Q: The target is Centromere protein X from Daphnia: MDSYEDIFERKKSAVKFKEGLIHELMKMYTTNHKTKIGNEAVTAVNEIMLKFLNEVVWRAMNQAHNEGLNNVNLDNIEKILPQLLLDFA

The starting minibinder is: MKKIKLKLTKKDIKKLAKKAIKIVKKFLGVDGDYDNEEVIDKLTDNFQEVLEAIFEKINEAEEEQ

Structure prediction before any mutation:
Amino acid sequence: MDSYEDIFERKKSAVKFKEGLIHELMKMYTTNHKTKIGNEAVTAVNEIMLKFLNEVVWRAMNQAHNEGLNNVNLDNIEKILPQLLLDFA
Amino acid sequence: MKKIKLKLTKKDIKKLAKKAIKIVKKFLGVDGDYDNEEVIDKLTDNFQEVLEAIFEKINEAEEEQ
């Protein structure tokens, strides 16, 4: 029987980037012979990008709620991005 | 309870995709200035799809409170 936490995590992970696109992206920056792009690396990059987007949406929506806004736009995202990027760095 | 609406242009989404690329480059430990616009445009389209899906899922979770 799934807990509420498991259901929430499944909903977040049901959406993924296209692995072929992630592979193309990685190839764009791997111009030397150290380019061993395995399935695990593609999956890890996909997960990093998903984690980034989840945090962006979550923090931007939280900011909008706190300000009583009806919309999330670029201004809302830019307010939360500096701290988010530090957390990823 | 009010639903929050997503108001992002394609330009805005492309800007986010480029920031995500910076994170990926740091994760991979790579350095490069090659930006293939065709790949960036494809990634921007996929970013939009994923972002909208995440946004909808979070709105659904908030409705369950």

A: All structures and outcomes here are computed predictions about the interface, not measurements.

Q: What do the binder swaps p.Ile23Lys and p.Asn36Met do?

A: Ile23, in helix 1, rests against target Phe52, Leu85 and Phe88, and loop residue Asn36 against target Met28. Predicted binding is reduced. Lys23 hydrogen-bonds to the Phe88 backbone but leaves Phe52 and Leu85, probably a poor trade in this nonpolar patch. Met36 moves to target Tyr29.

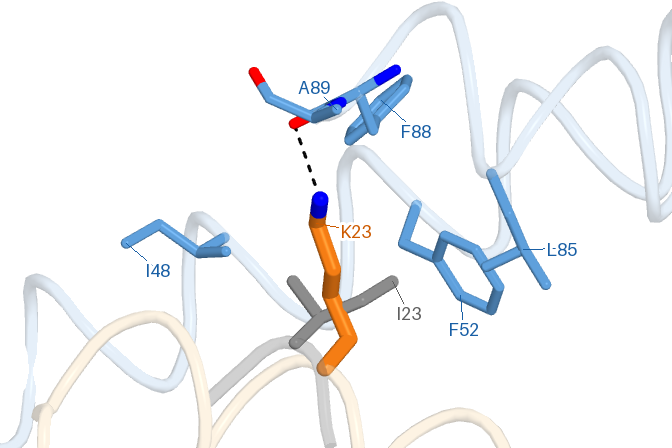
The p.Ile23Lys swap, old side chain gray and new orange, with target Phe52, Leu85 and Phe88 in blue. Here and below, any dashes link polar atoms that lie close in one sampled model; the text goes by what most predictions agree on, which may be fewer bonds.

Q: What about p.Phe47Trp with p.Glu62Ser?

A: In helix 2, Phe47 touches target Phe17, Met49 and Leu53, and Glu62 hydrogen-bonds to target His65. The variant underperforms in silico. Trp47 adds target Phe52, while Ser62 has no stable partner. Either the bulkier ring or the lost bond could be responsible.

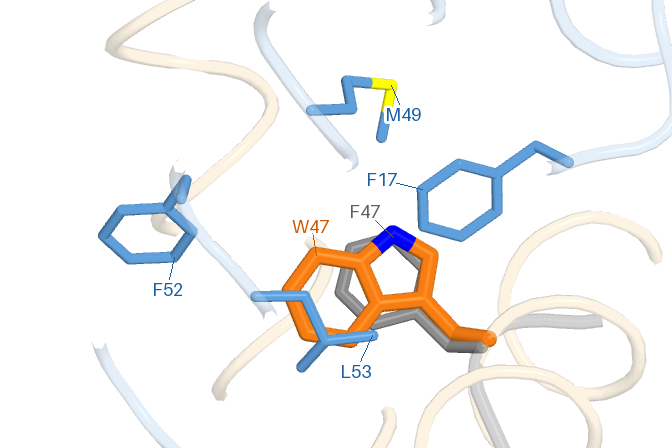
The p.Phe47Trp swap amid target Phe17, Met49, Phe52 and Leu53.

Q: And p.Lys15Arg with p.Ile40Trp?

A: Lys15, in helix 1, forms a salt bridge with target Glu78; Ile40, in helix 2, grazes target Met28. Predicted binding is sharply reduced. Arg15 keeps the bridge and adds target Leu74, and Trp40 meets target Leu25 and Met28. The binder shifts position, perhaps to accommodate the tryptophan.

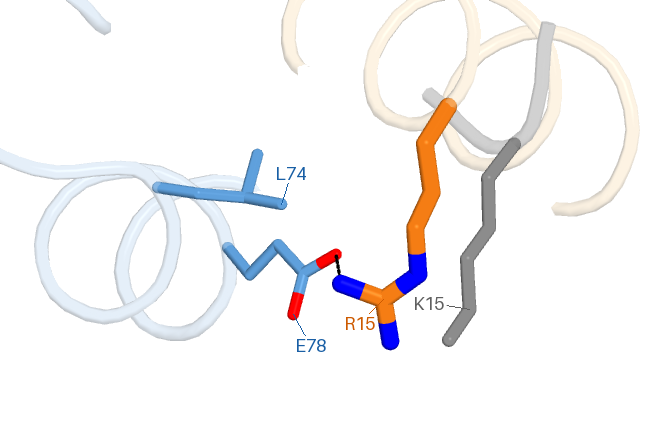
The p.Lys15Arg swap near target Leu74 and Glu78, with the old binder overlaid on the new pose.

Q: How do p.Leu8Phe and p.Val30Ile fare?

A: Both sit in loops, Leu8 against target Asn73, Leu74 and Ile77, and Val30 against target Tyr29. The modelled interface deteriorates. Both keep their partners and Phe8 adds target Val72, but binder Phe55 loses Val72, which suggests crowding.

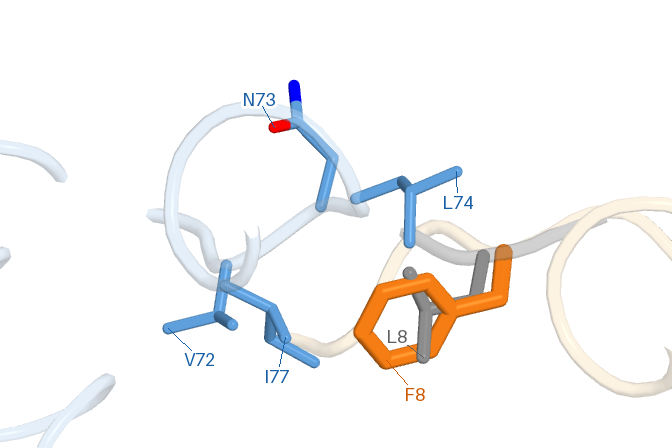
The p.Leu8Phe swap beside target Val72, Asn73, Leu74 and Ile77.

Q: What of p.Ala20Val, p.Lys26Phe and p.Asp35Ser?

A: In helix 1, Ala20 touches target Phe52 and Lys26 grazes target Ala89; loop residue Asp35 brushes target Met28 and Tyr29. Predicted binding is reduced. Val20 keeps Phe52, while Phe26 and Ser35 hold nothing steadily. Binder Ile23 and Val24 each lose a partner, so added bulk may nudge the helix.

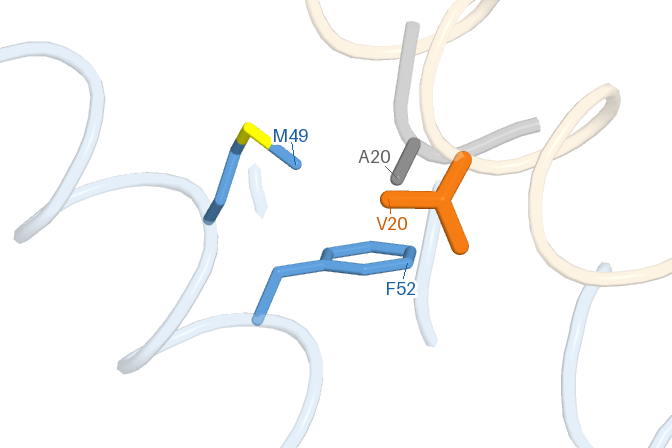
The p.Ala20Val swap near target Met49 and Phe52.

Q: And p.Val24Leu with p.Glu60Tyr?

A: Val24, in helix 1, contacts target Val45 and Met49; Glu60, in helix 2, has no stable partner. This pair underperforms in silico. Leu24 trades Met49 for target Leu25, and Tyr60 stays unengaged. Binder Phe47 also loses Met49, so leucine may disturb their shared packing.

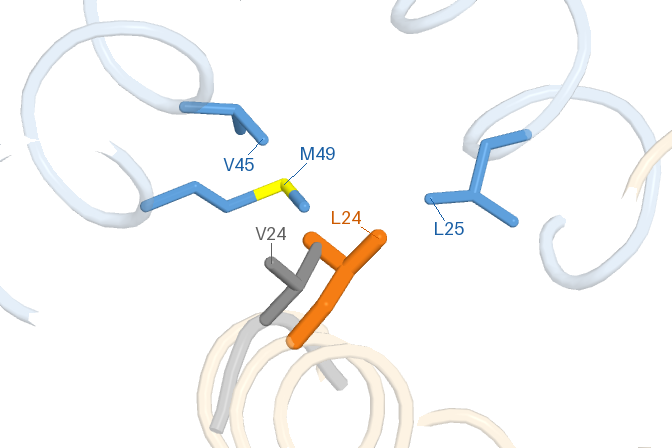
The p.Val24Leu swap among target Leu25, Val45 and Met49.

Q: What happens with p.Ile21Leu, p.Lys25Leu and p.Phe55Met?

A: In helix 1, Ile21 touches target Leu25 and Tyr29, and Lys25 touches Tyr29 too. Phe55, in helix 2, spans target Val57, Met61 and Val72. The modelled interface deteriorates. The leucines keep those partners, with binder Leu21 adding target Met49, but Met55 retains only Met61, plausibly the costly change.

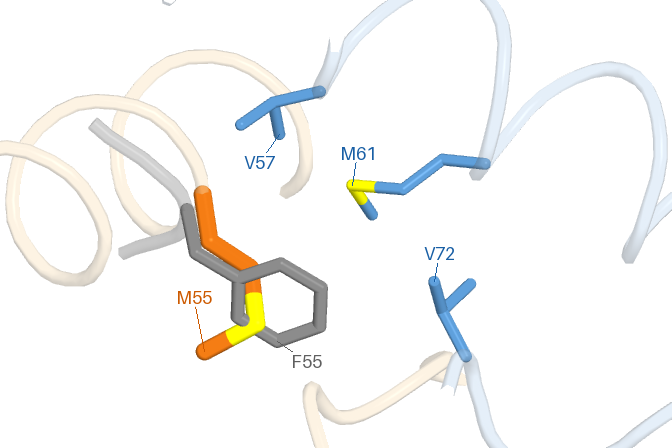
The p.Phe55Met swap with target Val57, Met61 and Val72.

Q: What about p.Leu28Lys and p.Asn36Arg?

A: Leu28, in helix 1, lies against target Met26 and Val45, and Asn36 against target Met28. Predicted binding is greatly reduced. Lys28 keeps only Met26, Arg36 hardly reaches Met28, and binder Phe27 loses target Ala44 and Val45. Placing charge against nonpolar side chains is the likely penalty.

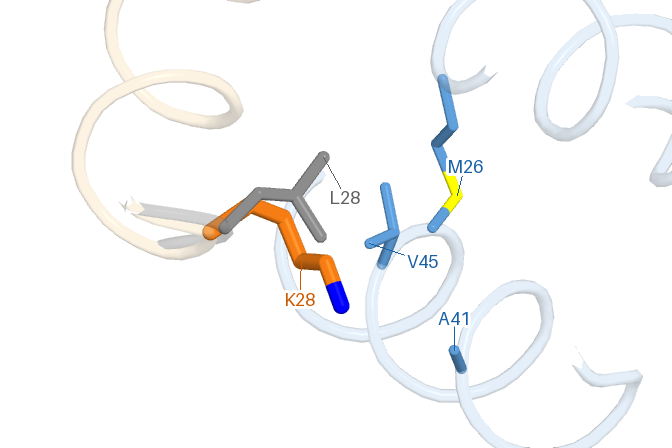
The p.Leu28Lys swap near target Met26, Ala41 and Val45.

Q: And p.Ala53Gln, p.Lys57Ala and p.Ile58His?

A: All lie in helix 2. Ala53 touches target Val15, Lys57 grazes target Lys12 and Val15, and Ile58 contacts target Val57, Trp58 and Met61. Predicted binding is improved, and this variant replaces the start as the running best. Gln53 keeps Val15, Ala57 meets target Phe8 and Lys11, and His58 adds Phe8 and a hydrogen bond to target Tyr4. Binder Glu60 now forms a salt bridge with Lys11. The small alanine and polar histidine may let the target's N-terminal helix settle closer, though no swap is tested alone.

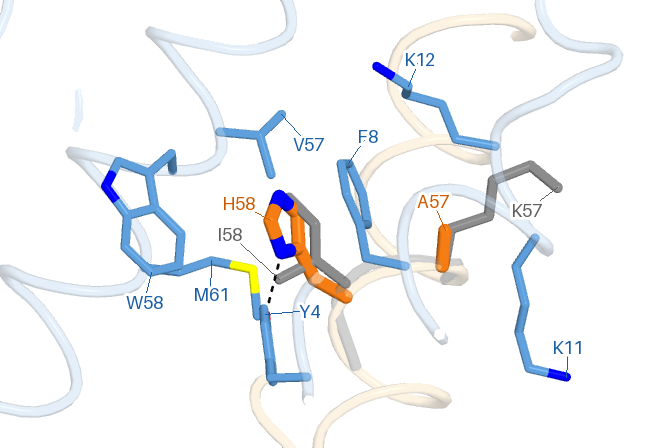
The p.Ile58His and p.Lys57Ala swaps with target Tyr4, Phe8, Lys11 and Trp58.

Q: On that design, what do p.Ile23Arg, p.Lys42Glu and p.Glu62Leu do?

A: Ile23 touches target Phe52 and Phe88. Lys42, in helix 2, touches target Leu21 and pairs with target Glu24. Glu62 contacts target Tyr4 and His65. The variant underperforms in silico. Arg23 adds a hydrogen bond to the Phe88 backbone, but Glu42 loses the salt bridge and Leu62 the His65 hydrogen bond. Poorly placed charges may contribute.

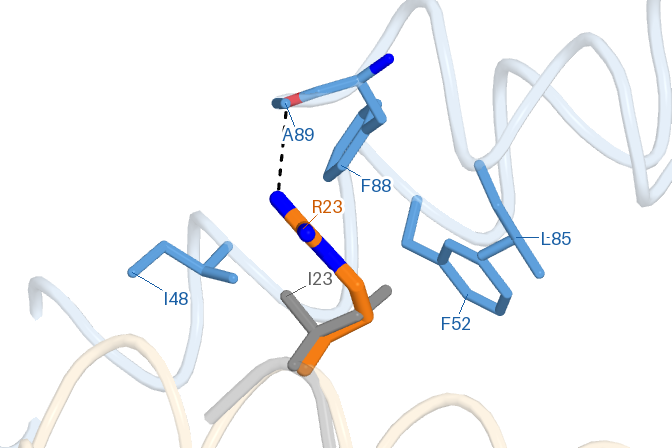
The p.Ile23Arg swap beside target Phe52, Leu85 and Phe88.

Q: How about p.Lys5Asn, p.Leu8Val and p.Lys25Val?

A: Loop residue Lys5 bonds backbone to backbone with target Asn70 and Val72. Leu8 touches target Asn73, Leu74 and Ile77, and Lys25 touches target Tyr29. The modelled interface deteriorates. Asn5 and Val25 preserve their contacts, but Val8 keeps only Asn73, apparently too short for the nonpolar pair.

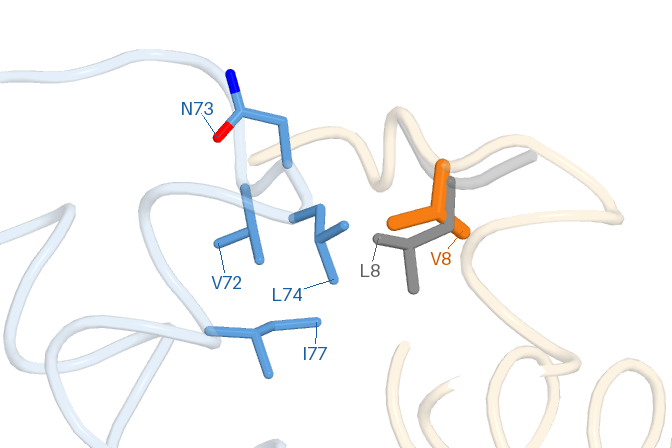
The p.Leu8Val swap near target Asn73, Leu74 and Ile77.

Q: And p.Asn36Pro with p.Asn46Gln?

A: Asn36 touches target Met28. Asn46, in helix 2, sits against target Phe17, Lys18 and Leu21, hydrogen-bonding to the Lys18 backbone. Predicted binding is reduced. Gln46 keeps all of this and Pro36 adds target Tyr29, so the contacts leave the result unexplained.

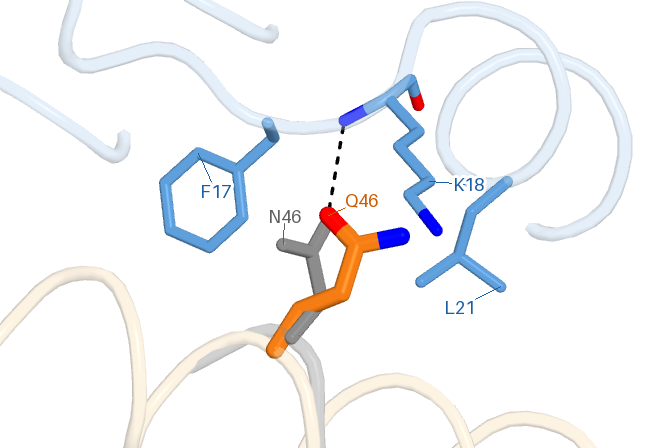
The p.Asn46Gln swap with target Phe17, Lys18 and Leu21.

Q: What of p.Lys2Arg, p.Asp35Glu and p.Lys42Gln?

A: In the loops, Lys2 grazes target Asn70 and Asp35 hydrogen-bonds to target Tyr29. Lys42 contacts target Leu21 and Glu24. Predicted binding is essentially unchanged, so the running best stays. Arg2 has no stable partner, Glu35 moves to target Met28, and Gln42 keeps only Leu21. The Glu24 salt bridge seems dispensable.

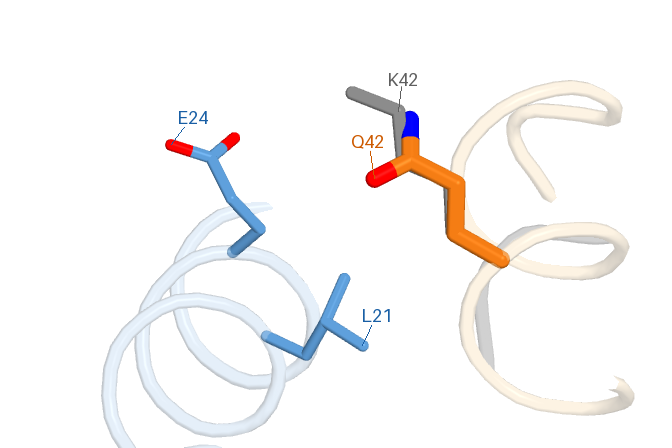
The p.Lys42Gln swap beside target Leu21 and Glu24.

Q: How do p.Leu8Phe, p.Lys42Gln and p.Phe47Leu fare?

A: Leu8 touches target Asn73, Leu74 and Ile77; Lys42, target Leu21 and Glu24; and Phe47, target Phe17, Met49 and Leu53. The combination underperforms in silico. Binder Phe8 trades Ile77 for target Val72, Gln42 loses Glu24, and Leu47 loses Met49. Since Gln42 is tolerated in the previous variant, the nonpolar swaps are the likelier cause.

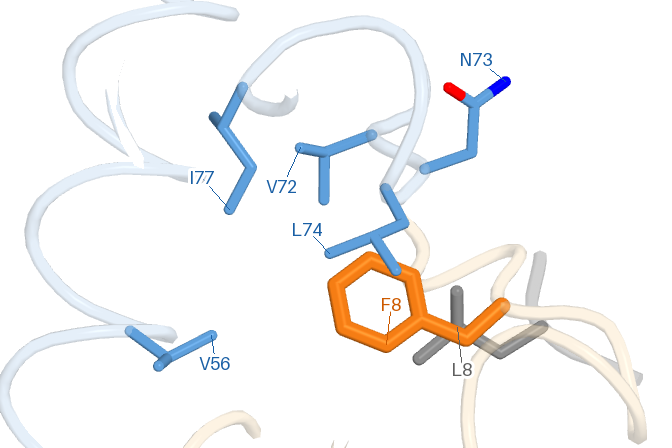
The p.Leu8Phe swap among target Val72, Asn73, Leu74 and Ile77.

Q: And p.Tyr34Ile, p.Leu51Phe and p.Phe55His?

A: Loop residue Tyr34 brushes target Met28 and Tyr29. In helix 2, Leu51 touches target Leu53 and Val57, and Phe55 touches target Val57, Met61 and Val72. The modelled interface deteriorates. Ile34 settles on target Leu25, Met28 and Tyr29, and Phe51 adds target Val56 and Ile77. His55 keeps only Met61, so a polar ring may suit this spot poorly.

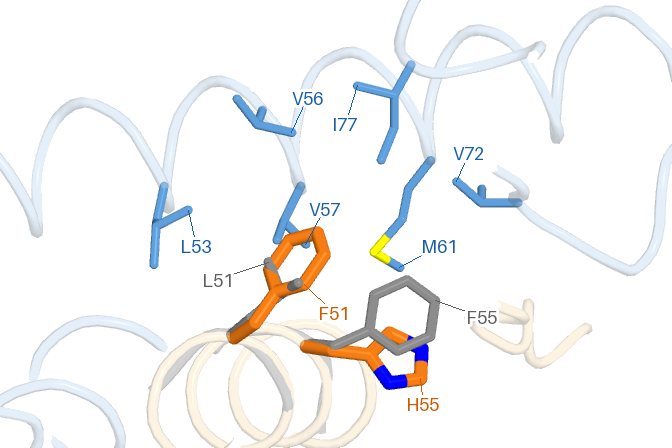
The p.Leu51Phe and p.Phe55His swaps with target Leu53, Val56, Val57 and Met61.

Q: What about p.Lys3Leu, p.Ile4Lys and p.Phe27Ala?

A: In the N-terminal loop, Lys3 grazes target Asn70, and Ile4 contacts target His65, Asn70, Asn71 and Val72. Phe27, in helix 1, covers target Ala44, Val45 and Ile48. Predicted binding is about unchanged, and the swaps are not kept. Leu3 and Lys4 merely brush Asn70, as Ala27 does Ile48. The contacts do not explain why so much packing is expendable.

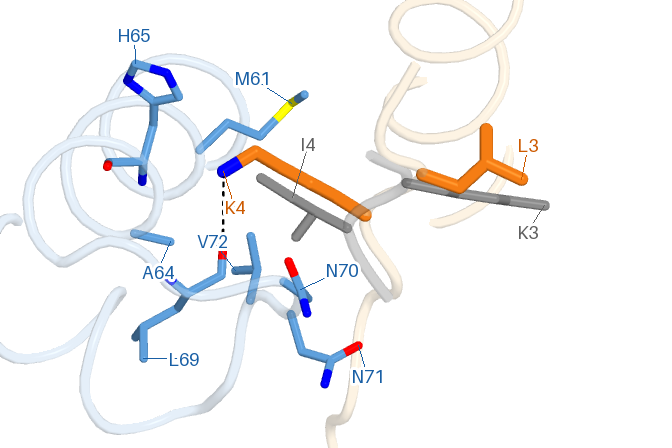
The p.Ile4Lys and p.Lys3Leu swaps near target His65, Asn70, Asn71 and Val72.

Q: What do p.Ile23Arg and p.Lys42Glu do as a pair?

A: Ile23 touches target Phe52 and Phe88, and Lys42 contacts target Leu21 and Glu24. Predicted binding is reduced, even with binder Glu62 retained. Arg23 again bonds to the Phe88 backbone, and Glu42 keeps only Leu21. Charge may be unwelcome in the aromatic patch, or Glu42 may repel Glu24.

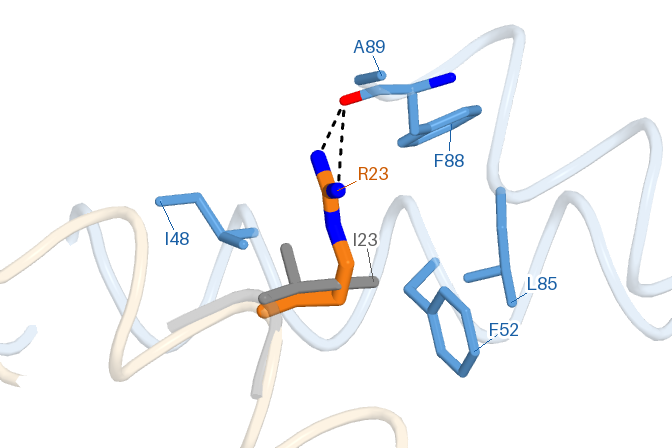
The p.Ile23Arg swap with target Ile48, Phe52 and Phe88.

Q: And p.Phe55Ile with p.Glu60Asp?

A: Phe55 spans target Val57, Met61 and Val72, and Glu60 pairs with target Lys11. This variant outperforms in silico and becomes the running best. Ile55 gives up Val72 but keeps Met61 and, unlike methionine or histidine, Val57. Asp60 preserves the salt bridge. A compact branched side chain or a shorter acid may fit better; the two effects cannot be separated.

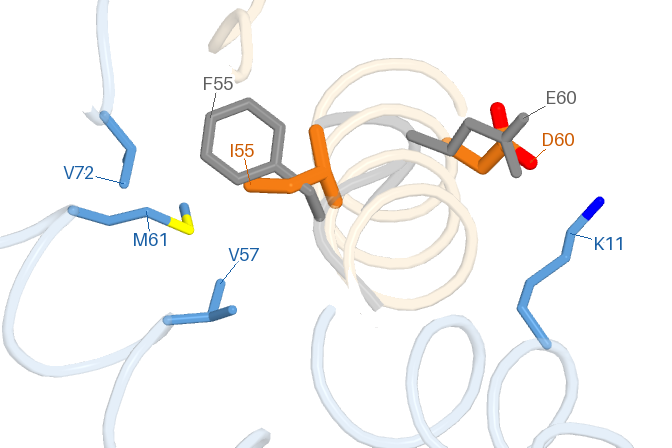
The p.Phe55Ile and p.Glu60Asp swaps with target Lys11, Val57, Met61 and Val72.

Q: How about p.Ile4Met with p.Asn36Pro?

A: Ile4 now touches target Met61 and Asn70, and Asn36 touches target Met28. Predicted binding is effectively unchanged, so neither swap is kept. Met4 adds target Ala64, His65, Asn71 and Val72, and Pro36 adds target Tyr29. Extra contact from these loop positions seems to matter little.

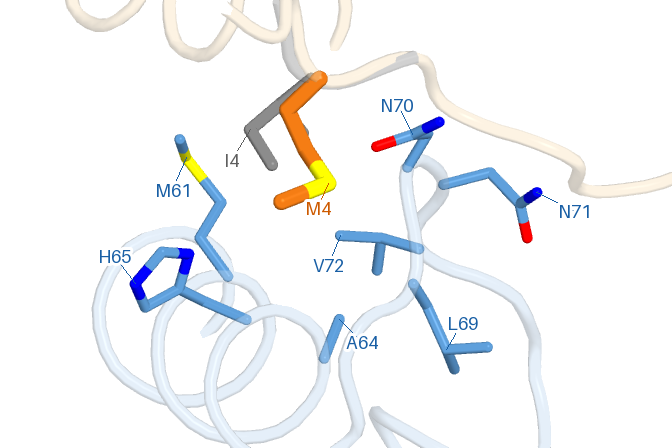
The p.Ile4Met swap near target Met61, Ala64, His65 and Asn70.

Q: Which design is best overall?

A: It carries p.Ala53Gln, p.Phe55Ile, p.Lys57Ala, p.Ile58His and p.Glu60Asp. Its interface is confidently modelled, and predicted binding is greatly improved over the start. Its sequence is: MKKIKLKLTKKDIKKLAKKAIKIVKKFLGVDGDYDNEEVIDKLTDNFQEVLEQIIEAHNDAEEEQ

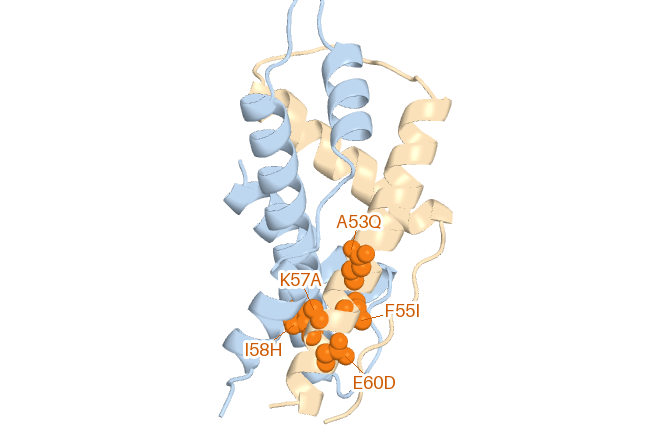
The final complex, target pale blue and binder pale orange, with side chains that differ from the start as orange spheres.

Q: What does this target want from a binder?

A: The predictions favor closely sized nonpolar side chains: binder Leu8 against target Leu74 and Ile77, Ile23 against target Phe52 and Phe88, Val24 and Phe47 around target Met49, Leu28 on target Met26, and Ile55 on target Val57 and Met61. They also favor engaging target Tyr4, Phe8 and Lys11 from helix 2, with a small residue at binder position 57, a hydrogen-bonding ring at 58 and an acid at 60, although these gains come from grouped swaps. Binder positions 4 and 27 appear more forgiving.

Variants fare worse in silico when they include charge at binder position 23 or 28, an acid at 42, extra bulk at 20, 24 or 40, or a larger or smaller side chain at 8 or 47. The predictions favor matching size and polarity over simply adding contacts.